# Substitutions in an antibody Fv against a bacterial WGR domain-containing protein

The target is a bacterial WGR domain-containing protein.

Target sequence: MAYLEYRDEQSEKFWQINIEGCSHTVTFGRIGTKGQSKTKTFASAEKCEKDAAKLIQSKKAKGYVAPGETPQTKAPAESLLATTLSAA

Starting Fv, numbered sequentially along each chain: VH: QVQLVQSGAEVKKPGASVKVSCKASGYTFTDYEMHWVRQAPGQGLEWMGTIDPENGKANYAQKFQGRVSMTRDTSTSTVYMELSSLRYEDTAVYYCARWQTFYSSRSNWPSYSGLAYWGQGTLVTVSS VL: QSVLTQPASVSGSPGQSITISCTGTSSDDDDDDVVSWYQQHPGKAPKLMIYEDSKRPSGVSSRFSGSKSGNTASLTISGLQAEDEADYYCFSYDSKSDYVFGGGTKLTVL

Modelled complex:
Amino acid sequence: MAYLEYRDEQSEKFWQINIEGCSHTVTFGRIGTKGQSKTKTFASAEKCEKDAAKLIQSKKAKGYVAPGETPQTKAPAESLLATTLSAA
Amino acid sequence: QVQLVQSGAEVKKPGASVKVSCKASGYTFTDYEMHWVRQAPGQGLEWMGTIDPENGKANYAQKFQGRVSMTRDTSTSTVYMELSSLRYEDTAVYYCARWQTFYSSRSNWPSYSGLAYWGQGTLVTVSS
Amino acid sequence: QSVLTQPASVSGSPGQSITISCTGTSSDDDDDDVVSWYQQHPGKAPKLMIYEDSKRPSGVSSRFSGSKSGNTASLTISGLQAEDEADYYCFSYDSKSDYVFGGGTKLTVL
Repeated sequence: MAYLEYRDEQSEKFWQINIEGCSHTVTFGRIGTKGQSKTKTFASAEKCEKDAAKLIQSKKAKGYVAPGETPQTKAPAESLLATTLSAA
Repeated sequence: QVQLVQSGAEVKKPGASVKVSCKASGYTFTDYEMHWVRQAPGQGLEWMGTIDPENGKANYAQKFQGRVSMTRDTSTSTVYMELSSLRYEDTAVYYCARWQTFYSSRSNWPSYSGLAYWGQGTLVTVSS
Repeated sequence: QSVLTQPASVSGSPGQSITISCTGTSSDDDDDDVVSWYQQHPGKAPKLMIYEDSKRPSGVSSRFSGSKSGNTASLTISGLQAEDEADYYCFSYDSKSDYVFGGGTKLTVL
């Protein structure tokens, strides 16, 4: 459902989340690998989707971006170079 | 049903290279990454790298970058690990190992976690 | 460089519960790590005991349980038995070093 990447001078990593029914699976690792994953099951699909949205926003706040986007928190101190990541 | 069978023990001199094989059976070979892990006598487990047999792309632990090469042959369902410029401290048992894949009953989304399948190990001894 | 720290040894008596710790790096991005645990008897390949922090593969006794809180994962063995005497390793992803094993813990059953 969502796929995000984080890059700096020493890191190339991905983070992905897929939602199916009441469960979500997070997969992460170095870009170009299959990575490791973790599945969590919730009492309802609504609780699962809310948790997934929270995780996505947390990752974006840490500088993870969709492919082709410029990370807001990764840019040098000049805010004009940052891409707005929040929809809120 | 999943089986990983490795090549036999090897004795090498310092400066030589060794190539260890791992033949897979009982599953679709190209669907799963293969990891290599070594263990020196009396020591712990050390991750060396992984290879994706679908495209042959490998990712190596920094310690081994430049000395290790991982390849595969899809026609024989076999992965290879070659370690060059051998030193005495490379004496170890070398294992191939594969991720366990888990699926929920309501989805086909794979969950990769844990090295559930291991080869029997290959002892490589480096001595003069 | 190993970034997963385990005690070198632990011991317990038959019937006791013991816990083996695995403390990760001080990286502030710790919700991305997934820990698995391996048991190794002398001369044998490691065996997967716990995956995804706390899940057991089919065929692994319910006496083995895993948990994770913050940067520390724990393997707990309840109802300790002689055959549990082995080396135990945690394994995780370290974003700086890819995958890494902990240094290993020797469990002695007295």

All structures, gains, losses and neutral effects described here are computational estimates, not measurements.

## Heavy p.Arg106His

This substitution shortens a basic CDR-H3 residue whose contacts are unknown, since the starting Fv cannot be placed reliably on the target. Taken on its own, it appears neutral for predicted binding. The variant is also unplaced, and the start remains the working design.

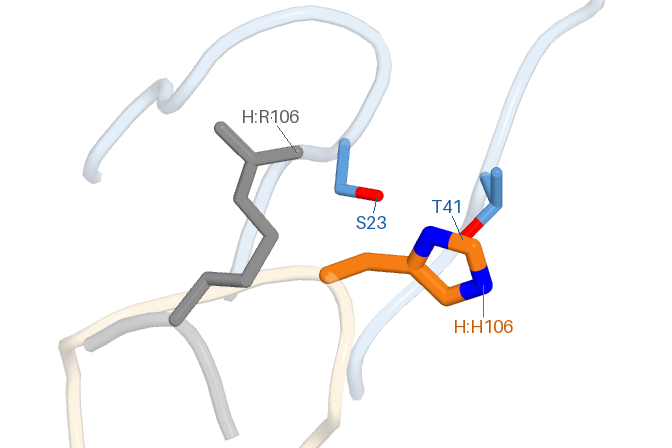
Heavy p.Arg106His near target Ser23 and Thr41, with the old side chain gray, the new one orange and target residues blue. These views use one predicted model apiece and draw its polar contacts as dashes; the text follows the consensus of the predictions, so the two can differ.

## Heavy p.Glu33Ser

A small hydroxyl side chain replaces a CDR-H1 acid with no assigned partners. The computed result is parity with the working design. The binding mode stays unresolved, and the glutamate is retained.

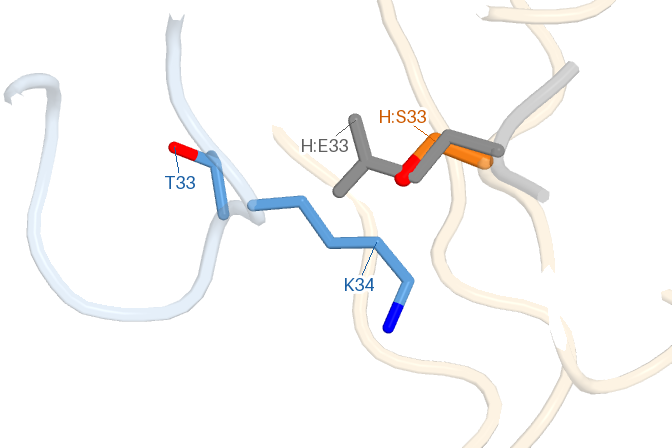
Heavy p.Glu33Ser beside target Thr33 and Lys34.

## Heavy p.Trp109Ser

Consider next the removal of a large CDR-H3 ring, its contacts likewise undefined. Predicted binding hardly changes. The serine makes no persistent target contact and is not carried forward.

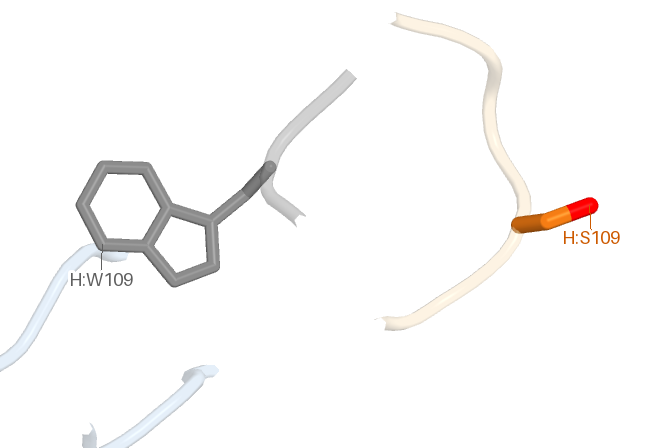
Heavy p.Trp109Ser, with no target residue near enough to draw.

## Heavy p.Asp52Glu and p.Trp109Phe, light p.Asp53Leu

This variant lengthens a CDR-H2 acid, shrinks the CDR-H3 ring and makes a CDR-L2 acid hydrophobic, all at sites without known partners. The modelled interaction is undermined, and the set is dropped. No dependable structure explains the loss.

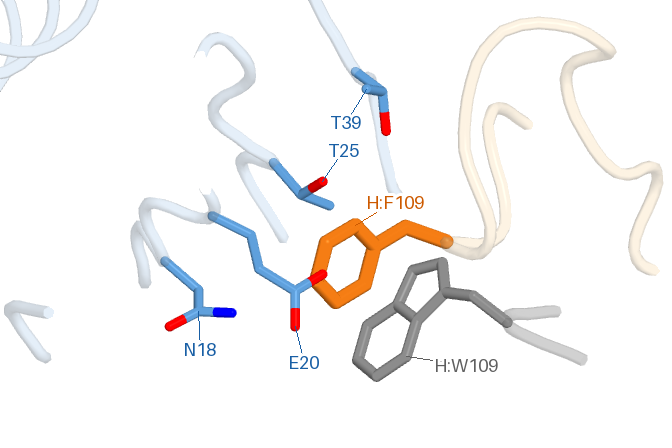
Heavy p.Trp109Phe with target Asn18, Glu20, Thr25 and Thr39.

## Heavy p.Ser113Asn

An amide replaces a CDR-H3 hydroxyl whose surroundings are uncertain. The predicted effect on binding is negligible. Placement remains unclear, and the serine stays.

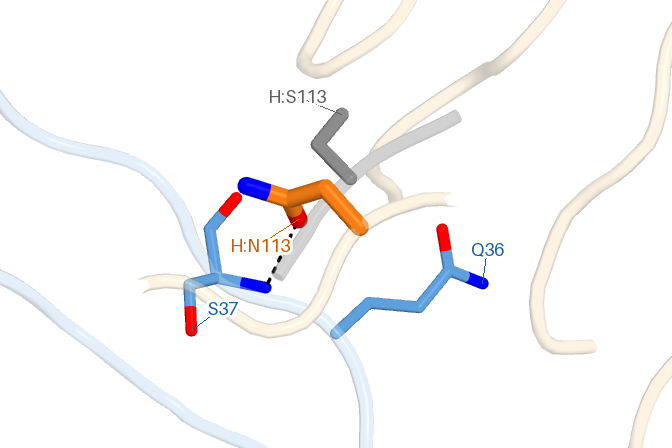
Heavy p.Ser113Asn near target Gln36 and Ser37.

## Heavy p.Ser107Pro, light p.Ser95Pro and p.Tyr99Asn

Prolines enter CDR-H3 and CDR-L3, and the latter loses a ring; the original contacts are undetermined. The expected affinity trails that of the working design, which is kept. Proline may restrict the loops unfavorably, but no reliable structure supports this, and no substitution is isolated.

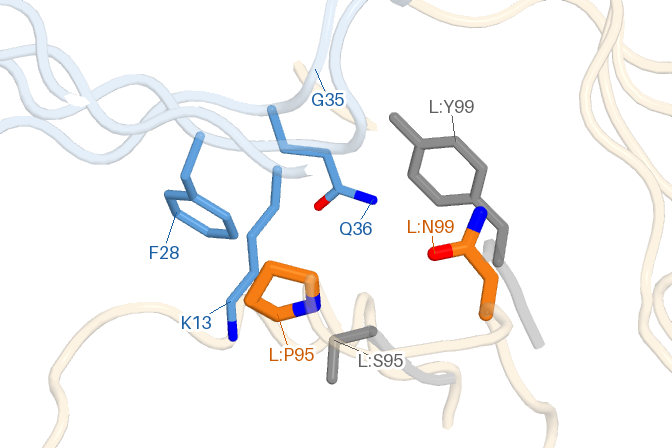
Light p.Ser95Pro and p.Tyr99Asn with target Lys13, Phe28, Gly35 and Gln36.

## Light p.Ser97Tyr

A small CDR-L3 residue without defined contacts becomes aromatic. By itself, the substitution appears to favor predicted binding, and it enters the working design. The Fv now adopts a well-defined position, with light Tyr97 against target Lys13, Phe28, Gly29 and Arg30. Because glycine has no side chain, the strand there probably offers a flat seat that a ring can cover and serine cannot.

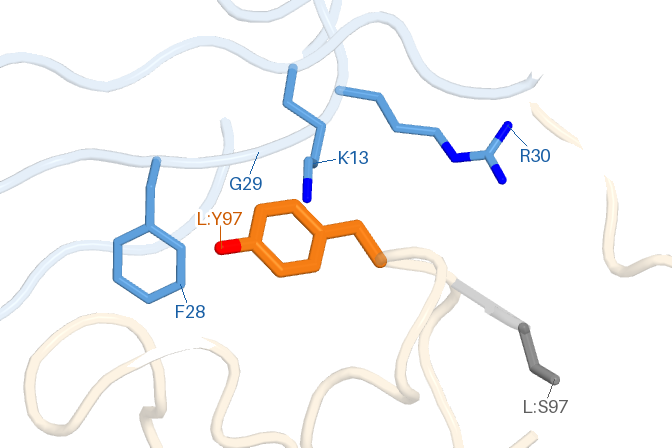
Light p.Ser97Tyr with target Lys13, Phe28, Gly29 and Arg30.

## Light p.Val34Trp

Tryptophan replaces a CDR-L1 valine nestled against target Phe28, Gln36 and Lys38. The computed result is a loss relative to the working design, so valine stays. The complex is no longer well defined, suggesting that this site cannot accommodate an indole.

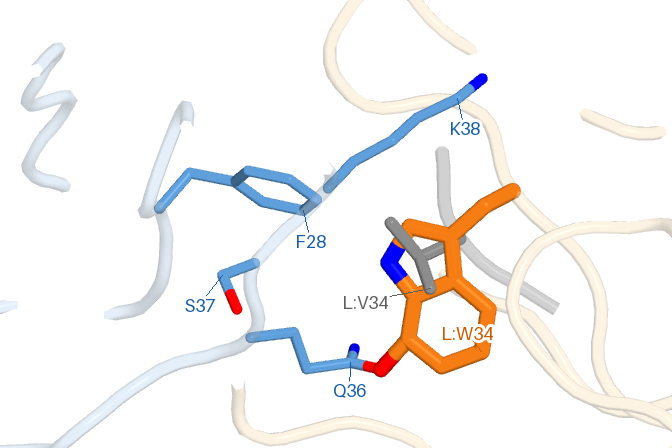
Light p.Val34Trp among target Phe28, Gln36, Ser37 and Lys38.

## Heavy p.Asn108Tyr, light p.Lys55Gly and p.Tyr97Phe

Before these substitutions, heavy Asn108 grazes target Glu20, light Lys55 grazes target Thr39, and light Tyr97 covers the patch around target Gly29. Together they hurt predicted binding and are discarded. The Fv loses its settled position. The missing tyrosine hydroxyl, added CDR-H3 bulk or glycine's flexibility could each contribute.

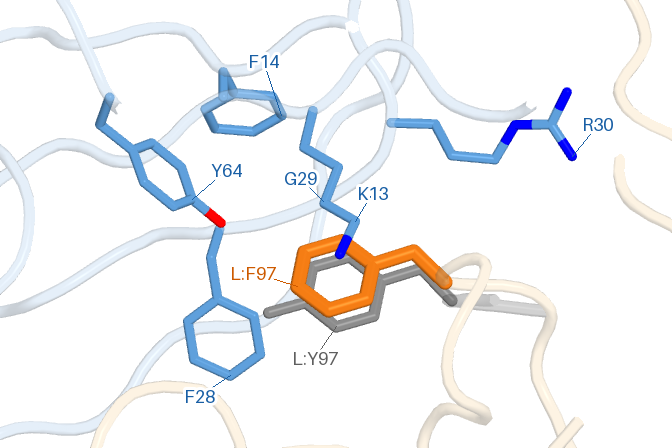
Light p.Tyr97Phe with target Lys13, Phe14, Phe28, Gly29, Arg30 and Tyr64.

## Heavy p.Trp109Tyr and p.Gly114Ala, light p.Asp33Ser

Heavy Trp109 lies against target Asn18 and Glu20, hydrogen bonding to the latter. Heavy Gly114 has no stable contact, and light Asp33 brushes target Phe28 and Lys38. With all three replaced, the modelled interaction is weakened, and the working design stands.

The Fv shifts. Heavy Tyr109 retains only target Asn18, heavy Ala114 gains no partner, and light Ser33 forms a backbone hydrogen bond to target Lys38. Light Lys68 also approaches that lysine. Charge repulsion and the lost bond to target Glu20 are plausible costs.

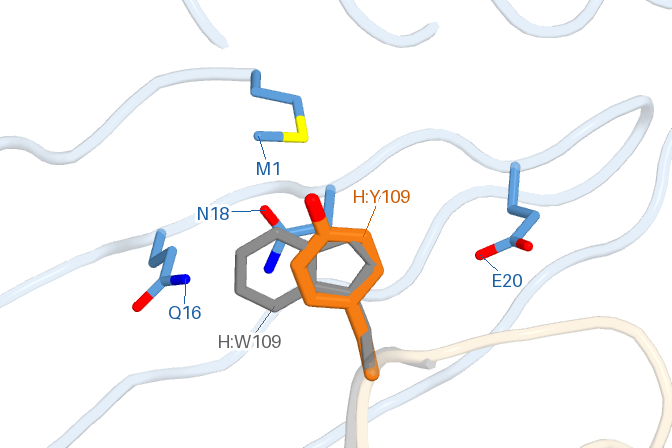
Heavy p.Trp109Tyr with target Met1, Gln16, Asn18 and Glu20.

## Light p.Asp32Glu

This substitution adds a methylene to a CDR-L1 acid that rests on target Phe28 and forms a salt bridge with target Lys59. The predicted effect is strongly favorable, and the variant becomes the working design.

Light Glu32 preserves both contacts and also reaches target Trp15. The extra length probably permits more packing without sacrificing the charge pair. Elsewhere, heavy Asp52 pairs with target Lys34, while light Asp30 gains a salt bridge to target Lys40 and a backbone hydrogen bond to target Lys38. Light Glu52 loses its packing against target Ser37, as does light Tyr93 against target Gly29 and Gln36.

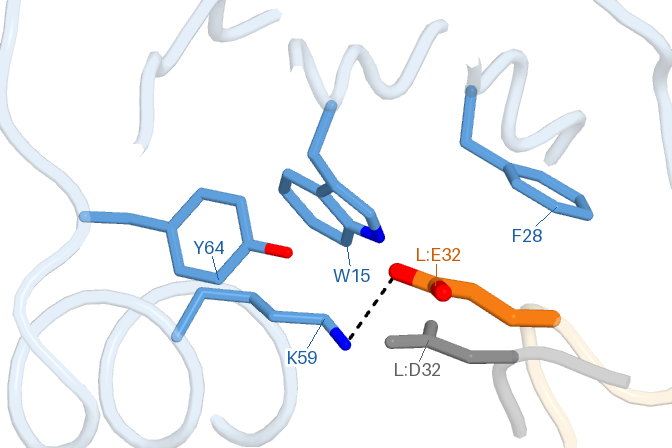
Light p.Asp32Glu with target Trp15, Phe28, Lys59 and Tyr64.

## Heavy p.Trp109Ile

A branched aliphatic residue replaces the tryptophan, which at this stage has no persistent target contact. The expected affinity falls far below that of the working design, so tryptophan stays. Heavy Ile109 meets target Asn18 and heavy Asn59 meets target Arg30, but light Lys55 loses its hydrogen bond to the target Thr39 backbone. These changes do not readily explain so large a loss.

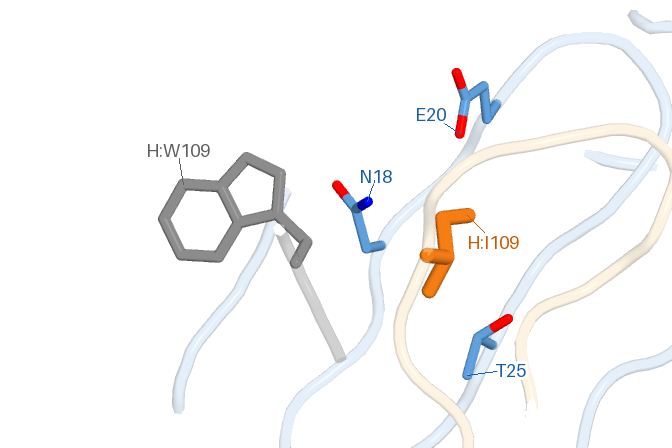
Heavy p.Trp109Ile near target Asn18, Glu20 and Thr25.

## Heavy p.Glu33Asp, p.Lys57Arg and p.Ser107Thr

Heavy Glu33 contacts target Thr33 and Lys34, hydrogen bonding to the latter's backbone. Heavy Lys57 skims target Gly32, and heavy Ser107 has no steady partner. Taken together, these conservative substitutions appear to favor predicted binding and are carried forward.

Heavy Asp33 keeps the earlier contacts and adds a bond to the target Gly35 backbone. Heavy Arg57 settles against target Gly32, heavy Thr107 grazes target Asn18, and heavy Asn59 contacts target Arg30. The shorter acid may fit this target loop more closely, although its contribution is not isolated.

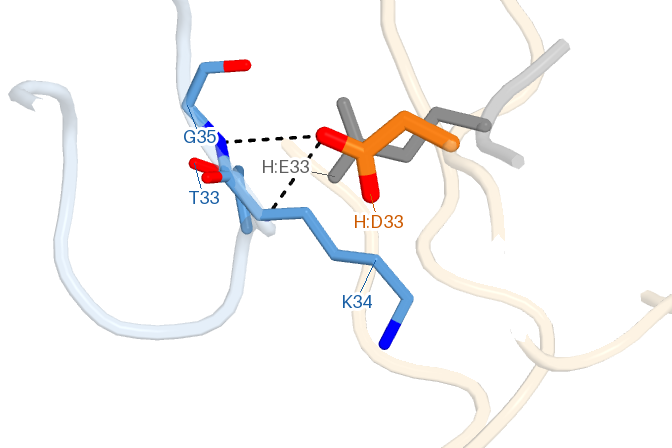
Heavy p.Glu33Asp with target Thr33, Lys34 and Gly35.

## Heavy p.Phe102Lys

A positive charge replaces a CDR-H3 ring that makes no lasting target contact. The computed result is a large loss relative to the working design, and phenylalanine is retained. The variant cannot be placed reliably. The ring may support the loop's shape, or lysine may be repelled by this lysine-rich target.

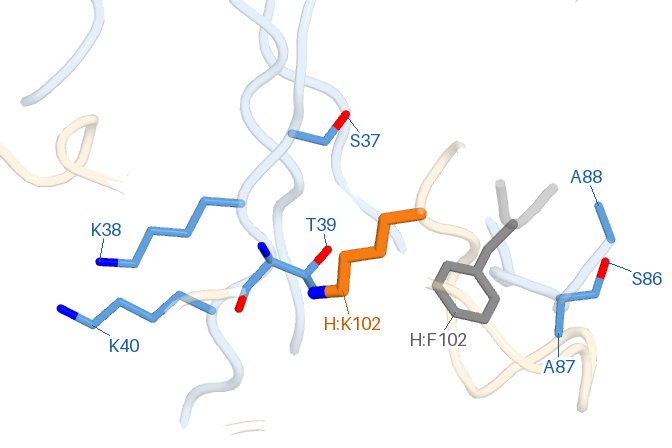
Heavy p.Phe102Lys overlaid on the earlier complex, with target Ser37 to Lys40 and Ser86 to Ala88.

## Heavy p.Tyr32Phe and p.Trp99Met, light p.Asp33Ser

Heavy Tyr32 lightly touches target Lys34 and Ala88. Heavy Trp99 hydrogen bonds to the target Gly35 backbone and leans on target Gln36, while light Asp33 bonds through its backbone to target Lys38. The combined substitutions help predicted binding and are adopted.

Heavy Phe32 still grazes target Lys34, heavy Met99 keeps the packing without the hydrogen bond, and heavy Tyr112 gains contact with target Thr27. Light Ser33 preserves the backbone bond, which needs no acidic side chain. Flexible methionine may let its neighbors settle, but credit cannot be assigned; light p.Asp33Ser also occurs in an unfavorable combination.

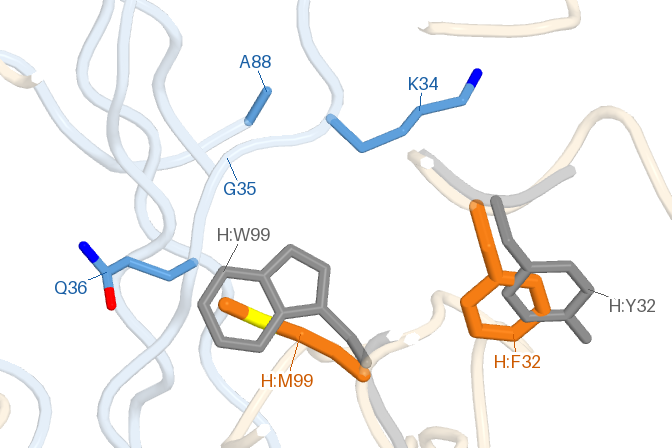
Heavy p.Trp99Met and p.Tyr32Phe with target Lys34, Gly35, Gln36 and Ala88.

## The accumulated substitutions

The best design combines heavy p.Tyr32Phe, p.Glu33Asp, p.Lys57Arg, p.Trp99Met and p.Ser107Thr with light p.Asp32Glu, p.Asp33Ser and p.Ser97Tyr. Its predicted binding far exceeds that of the start, and its interface is modelled with confidence.

Final sequence: VH: QVQLVQSGAEVKKPGASVKVSCKASGYTFTDFDMHWVRQAPGQGLEWMGTIDPENGRANYAQKFQGRVSMTRDTSTSTVYMELSSLRYEDTAVYYCARMQTFYSSRTNWPSYSGLAYWGQGTLVTVSS VL: QSVLTQPASVSGSPGQSITISCTGTSSDDDDESVVSWYQQHPGKAPKLMIYEDSKRPSGVSSRFSGSKSGNTASLTISGLQAEDEADYYCFSYDSKYDYVFGGGTKLTVL

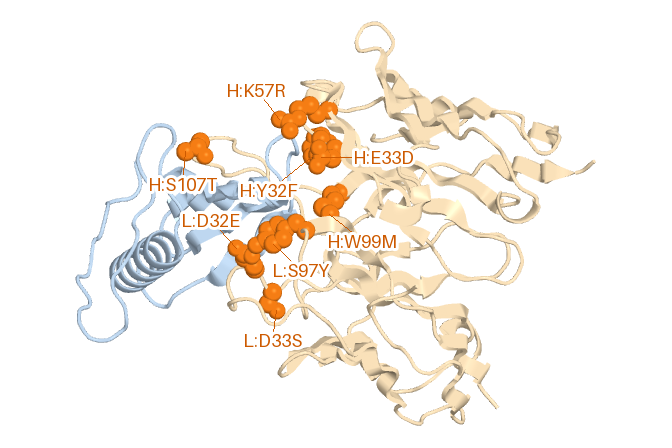
The final complex, with the target pale blue, the Fv pale orange and substituted side chains as orange spheres.

The predictions favor acids facing the target's basic residues. Light Asp29, Asp31 and Glu32 pair with target Lys59 on the helix, light Asp30 and Asp53 with target Lys38, light Asp98 with target Arg30, and heavy Asp52 and Glu54 with target Lys34.

They also favor close packing around target Phe28. Tyrosine at light 97 and the longer acid at light 32 have the clearest individual support, and compact valine suits light 34. Aspartate at heavy 33, bonding to the target loop's backbone, is supported only in combination. Changes to avoid are tryptophan at light 34, lysine at heavy 102 and isoleucine at heavy 109; the last two suggest that CDR-H3 aromatics can matter even without steady target contact.